Interviewer: The target is an arsenic metallochaperone ArsD family protein from Romboutsia.

Target sequence: MKKMKIFESAECTVEQTPGAKKDLELMRVHIILSTLRSNGIDVERYNIVYDKSPFIENKKVYMILEDDGIESLPIIVIDDEVVMVGRYPSRGEFAKLLGISKNILINKQNNGILRYLDM

Starting binder: MDKRFRRTAIFIEDVISFIKNTEFPERDKRQFTIAAQRYLRYEYEAYLAAKGGSSDAGEVLRVYERLSRELRELLQ

In silico complex, binder last:
Amino acid sequence: MKKMKIFESAECTVEQTPGAKKDLELMRVHIILSTLRSNGIDVERYNIVYDKSPFIENKKVYMILEDDGIESLPIIVIDDEVVMVGRYPSRGEFAKLLGISKNILINKQNNGILRYLDM
Amino acid sequence: MDKRFRRTAIFIEDVISFIKNTEFPERDKRQFTIAAQRYLRYEYEAYLAAKGGSSDAGEVLRVYERLSRELRELLQ
């Protein structure tokens, strides 16, 4: 099973998001990650304010931040390889990057919400 | 009723149902509720800017007020 890590800025919390559409993006990501967790797939999340060591220890993440600044976040890493910079994956991208079926990410409770948010 | 706003209303109803029927921690449910409130207001303001004088404005307002109230009740 591939190990995904998401390196995030402090501004990626719903309470501090500047706009309504960013709020929905973060809700979508939170629901997807929770669904992955209930299927035994834990994705690690690091906040640059509270989890500084991972940002320094990953040389590729560190160099991206030094070169391009905070706007390069979120940075998505799988098995120590950077796979996405500057945005969160779509539901289909999460499935492809993790090597799982897209259907694992939809259940009865989240179906309507995720279908709307994918449009 | 305006198609865009109707689509938003259905989505907000789905969010309310989701929050009531899931096992997320209360902190997460509050964050989802706040996000839904901001999005609903954003969409209502977009409706007003584009179509505020339309014949369906009263119906849209009543739906907006109902959903806003339901979301507020989830925060109590």

Designer: All structures and binding changes here are computational predictions, not observations.

Interviewer: What does T22W/F24R/R38M do to the binder?

Designer: T22 touches the target's Q109, F24 its H30 and S34, and R38 bonds to its D23 and V14 backbone. The modelled interaction gets much weaker. No reliable pose emerges, so blame is hard to assign.

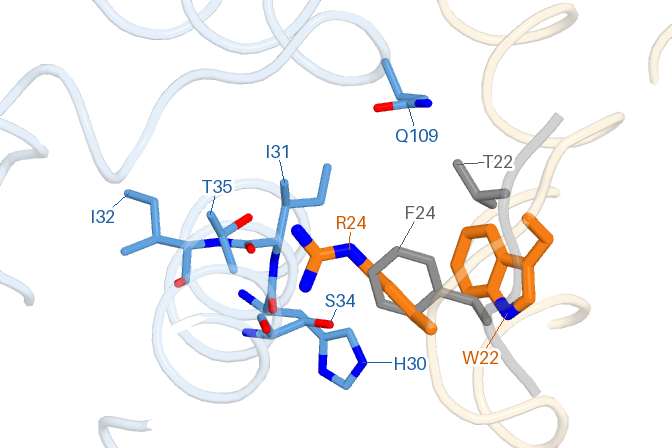
F24R and T22W overlaid on the earlier pose near target H30, S34 and Q109, with old side chains gray, new ones orange and target residues blue. In every panel, a dashed line is a polar contact in that particular model; the discussion ignores those that don't recur across predictions.

Interviewer: And F11R/Y39V/Y42E?

Designer: F11 nestles among target L24, I113, Y116 and L117; Y39 meets A20, L24 and Y116; Y42 meets A20 and K21. The predicted effect is strongly negative, with no dependable pose. Burying arginine in a greasy patch may be costly, but it isn't tested alone.

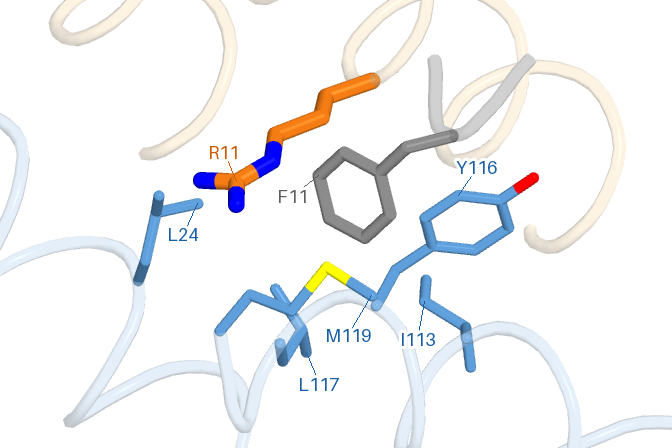
F11R beside target L24, I113, Y116 and L117.

Interviewer: What about K20E, on the first helix?

Designer: K20 has no lasting target contact. Reversing its charge is computed to be very unfavorable. Glutamate makes none either, and although contacts shift elsewhere, they don't explain the loss.

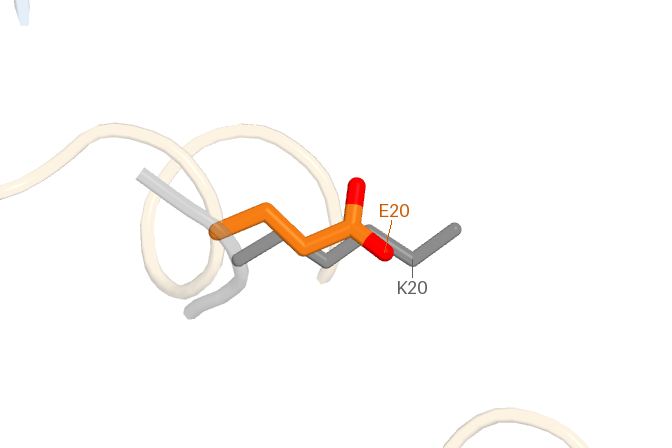
K20E, with no target residue near enough to draw.

Interviewer: How does R7K/Q31N/R38G fare?

Designer: R7 touches target M119, Q31 touches V14, and R38 has its D23 salt bridge. Predicted binding weakens sharply. All three replacements are shorter and hardly reach the target; losing the bridge plausibly contributes.

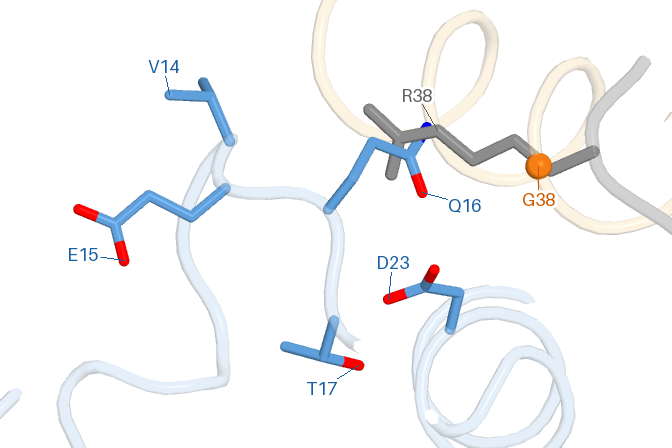
R38G near target V14, T17 and D23.

Interviewer: Suppose F24R comes alone?

Designer: This loop phenylalanine rests against target H30 and S34. The modelled interaction becomes far weaker. Arginine hydrogen-bonds to S34 but leaves H30, suggesting that a polar bond poorly replaces the ring's packing.

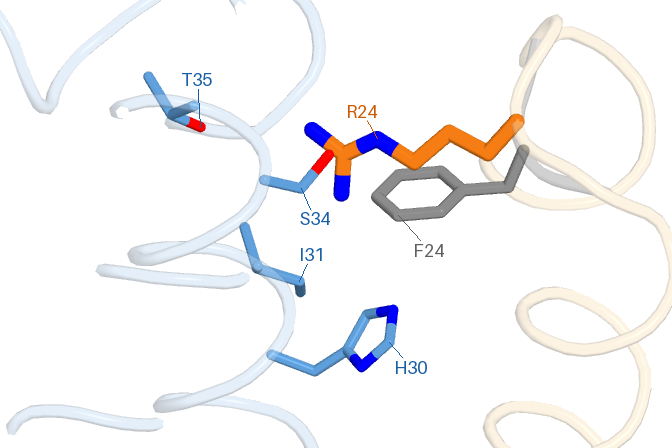
F24R beside target H30, I31 and S34.

Interviewer: And V15W?

Designer: V15 sits against target I113. The predicted effect is heavily negative. The binder finds no convincing pose, probably because tryptophan is too bulky here.

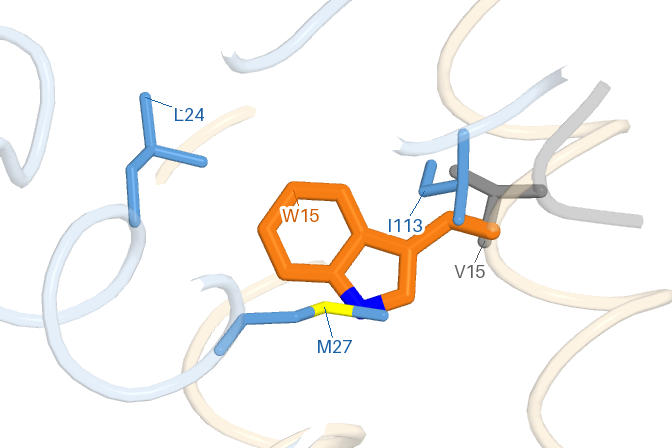
V15W near target L24, M27 and I113.

Interviewer: What happens with F11K/F24N/D28P?

Designer: F11 fills the hydrophobic patch, while F24 and D28 meet target H30, D28 through a hydrogen bond. Predicted binding is about unchanged, and the starting design remains the current lead. But the binder docks differently, with K11 against target Y50 and P28 against Y62, so this doesn't show that the original interface tolerates these mutations.

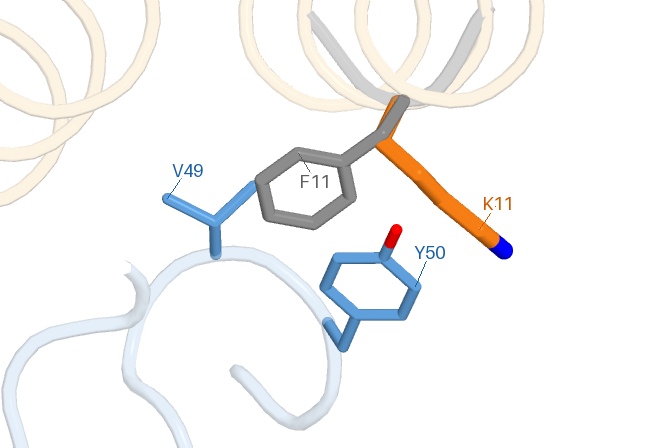
F11K near target V49 and Y50, with the old binder overlaid on the new pose.

Interviewer: And R38K?

Designer: R38, on the second helix, pairs with target D23 and hydrogen-bonds to the V14 backbone. The computed effect is neutral, so arginine stays. Lysine keeps both links and adds one to the T17 backbone; either long, positive side chain seems to serve.

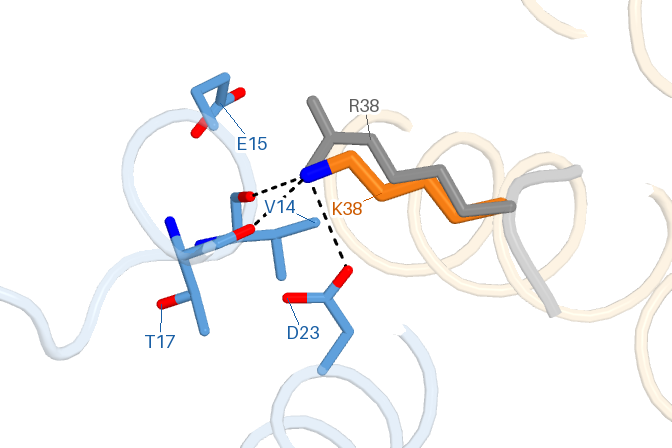
R38K beside target V14, T17 and D23.

Interviewer: What of T8N?

Designer: T8 only grazes target Y116. The mutation is computed to be highly unfavorable. Asparagine grazes it too, so the contacts offer little explanation.

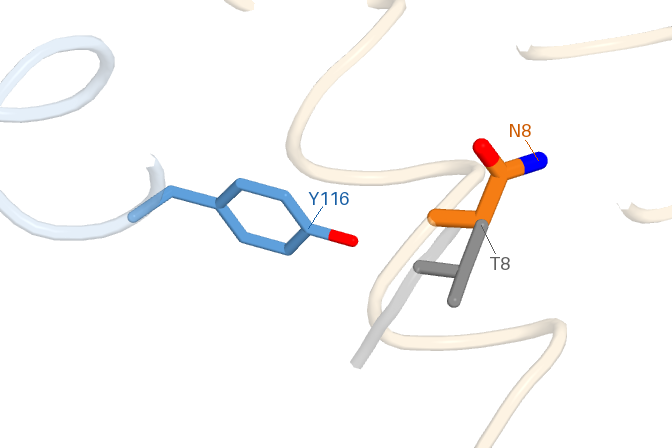
T8N beside target Y116.

Interviewer: And D28F/F32Y/R38E?

Designer: D28 bonds to target H30, F32 lies over M27, H30 and I31, and R38 pairs with D23. The modelled interaction gets weaker. The pose shifts: Y32 hydrogen-bonds to H30 but leaves I31, F28 scarcely reaches H30, and the D23 bridge disappears. Repulsion between E38 and D23 may contribute.

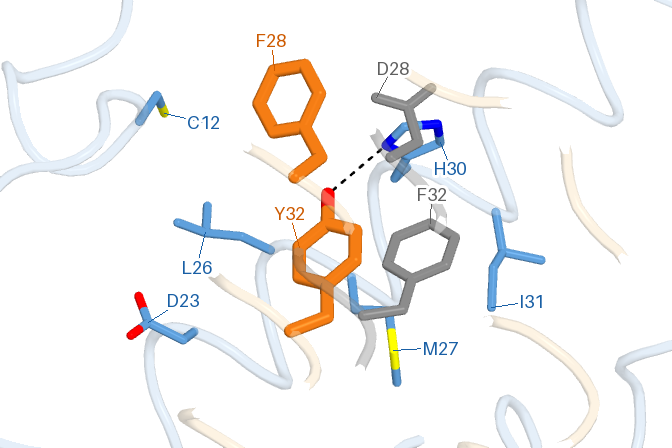
F32Y and D28F near target L26, M27, H30 and I31.

Interviewer: What does Y39V do alone?

Designer: Y39 touches target A20 and L24 and hydrogen-bonds to Y116. The modelled interaction gets stronger, making this variant the current lead. Valine keeps only L24, but the binder's F11 and V15 now reach target M27, and its D14 reaches I113. The smaller residue apparently lets the first helix settle closer, outweighing the lost bond.

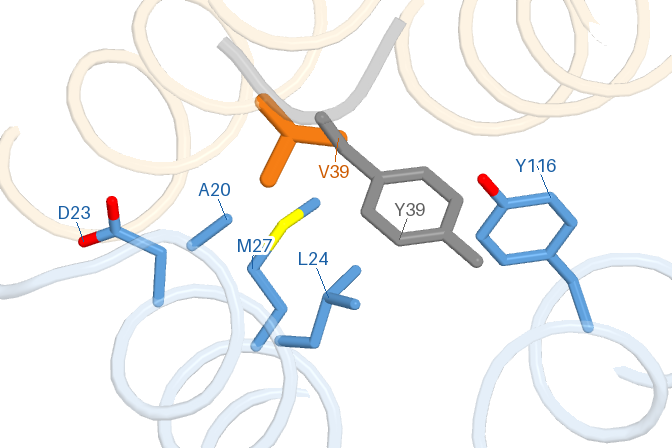
Y39V near target A20, L24, M27 and Y116.

Interviewer: From there, V39I?

Designer: V39 touches target L24. The predicted effect is negative. Isoleucine also reaches D23, but the binder's F11 loses L24 and its A36 loses M27. Even one extra carbon seems to prop the surfaces apart.

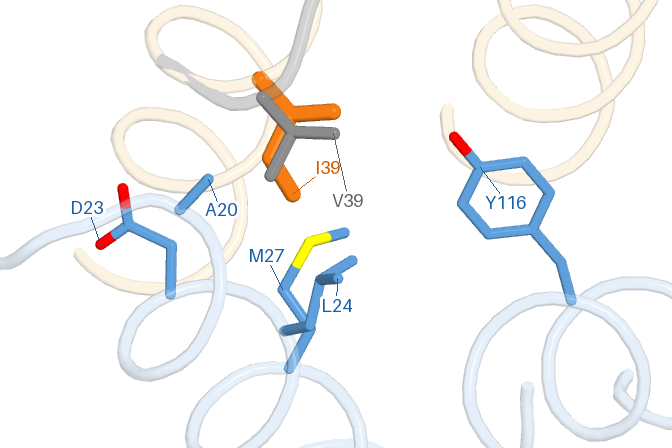
V39I near target D23, L24 and M27.

Interviewer: How about R4E/D28E/V63T?

Designer: R4 and V63 make no sustained target contact; in the current lead, D28 touches target H30 and forms salt bridges with R37 and R45. The combination is computed to be favorable and becomes the current lead. E28 keeps both bridges and lies against R45, while the binder's Y42 gains a hydrogen bond to D23. Glutamate's reach may help, but E4 and T63, though still out of contact, could matter too.

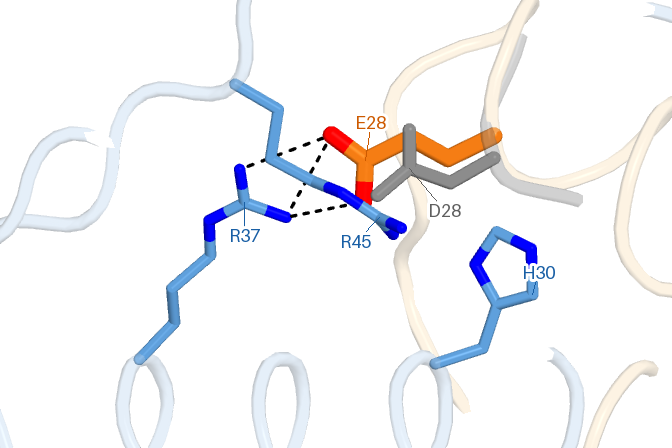
D28E beside target H30, R37 and R45.

Interviewer: And A35I?

Designer: A35 faces target D23 and M27. Predicted binding weakens. Isoleucine adds L26, yet the binder's F11, A36 and R38 lose packing against L24, M27 and D23 respectively. This looks like crowding again.

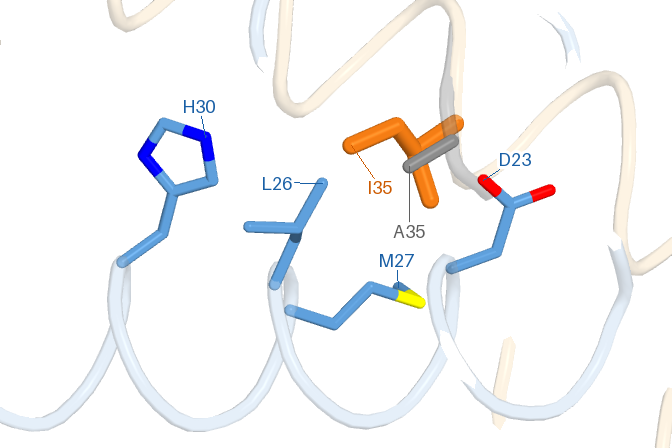
A35I near target D23, L26 and M27.

Interviewer: What about Q31E/F32L/E70Q?

Designer: Q31 hydrogen-bonds to the target's C12 backbone, F32 covers M27, H30 and I31, and E70 is out of contact. The modelled interaction holds about level, and the current lead stands. E31 trades its bond for contact with H30, while leucine keeps phenylalanine's partners, suggesting that position 32 needn't be aromatic.

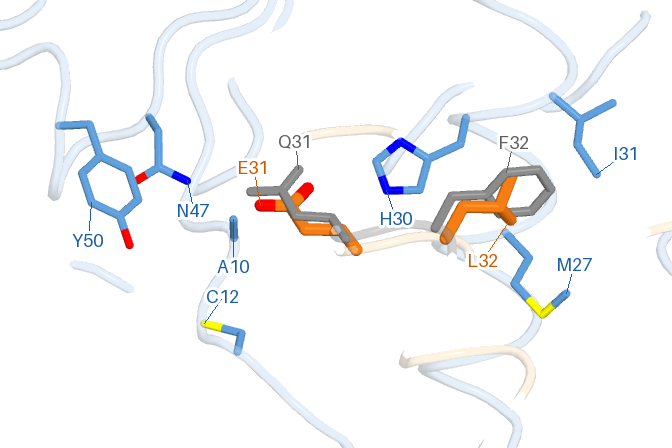
F32L and Q31E near target C12, M27, H30 and I31.

Interviewer: And F11Q/R27K/A35Y?

Designer: F11 occupies the hydrophobic patch, R27 touches target Y50 and pairs with D51, and A35 faces D23 and M27. The predicted effect is severely negative, leaving no trustworthy pose. A polar residue at 11 and bulk at 35 are both plausible causes.

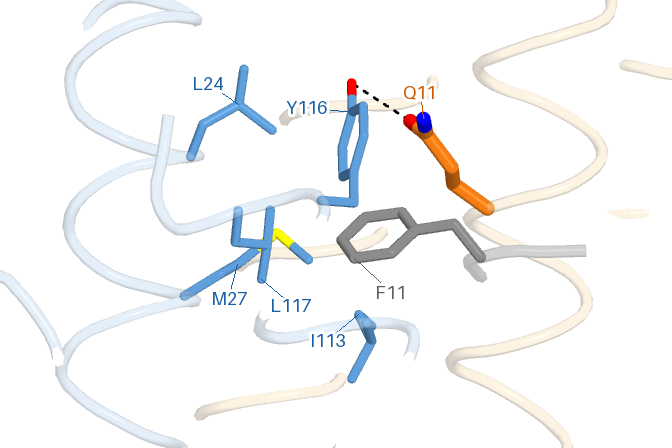
F11Q amid target L24, M27, I113, Y116 and L117.

Interviewer: What does D14N/F32M/A36P do?

Designer: D14 touches target I113, F32 covers M27, H30 and I31, and A36 meets M27. The modelled interaction gets much weaker. The pose moves; N14 and P36 keep their partners, but M32 retains only H30. Proline may distort the second helix, though its role isn't isolated.

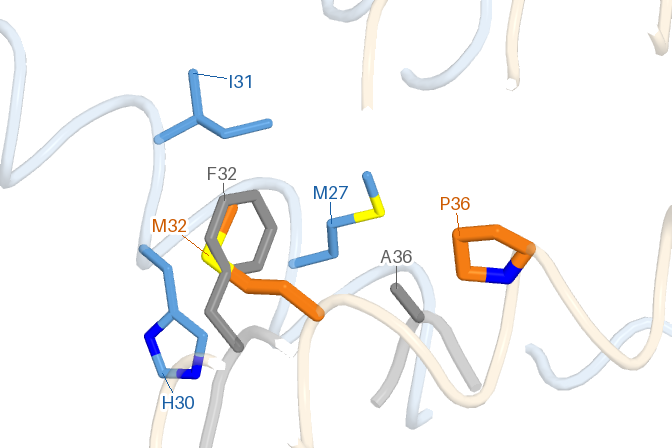
F32M and A36P near target M27, H30 and I31.

Interviewer: Which design comes out best overall?

Designer: The one carrying R4E/D28E/Y39V/V63T. Its predicted binding is far stronger than the starting design's, with a confidently modelled interface.

Its sequence: MDKEFRRTAIFIEDVISFIKNTEFPEREKRQFTIAAQRVLRYEYEAYLAAKGGSSDAGEVLRTYERLSRELRELLQ

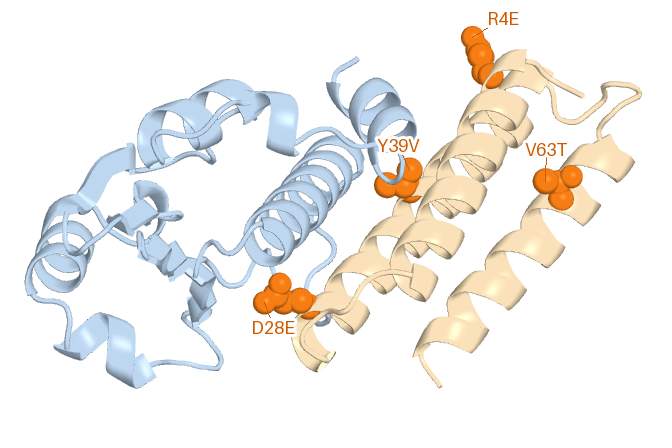
The final complex, with the target pale blue, the binder pale orange and the mutated side chains as orange spheres.

Interviewer: So what does this target want from a binder?

Designer: The predictions favor a close-fitting hydrophobic core. The binder's F11, V15, F18 and F32 cover the target's L24, M27, I31, I113, Y116 and L117, with leucine apparently tolerable at 32. Alanine at 35, valine at 39 and phenylalanine at 24 each do better than their tested replacements.

Around that core, they favor complementary charges: arginine or lysine at 38 for target D23, an acid at 28 for R37 and R45, and, less directly tested, R27 for D51. They argue against extra bulk at 15, 35 and 39, arginine at 24, and probably polar residues at 11 in this pose or proline at 36. They also favor keeping the binder's T8 and K20, for reasons the contacts leave unclear.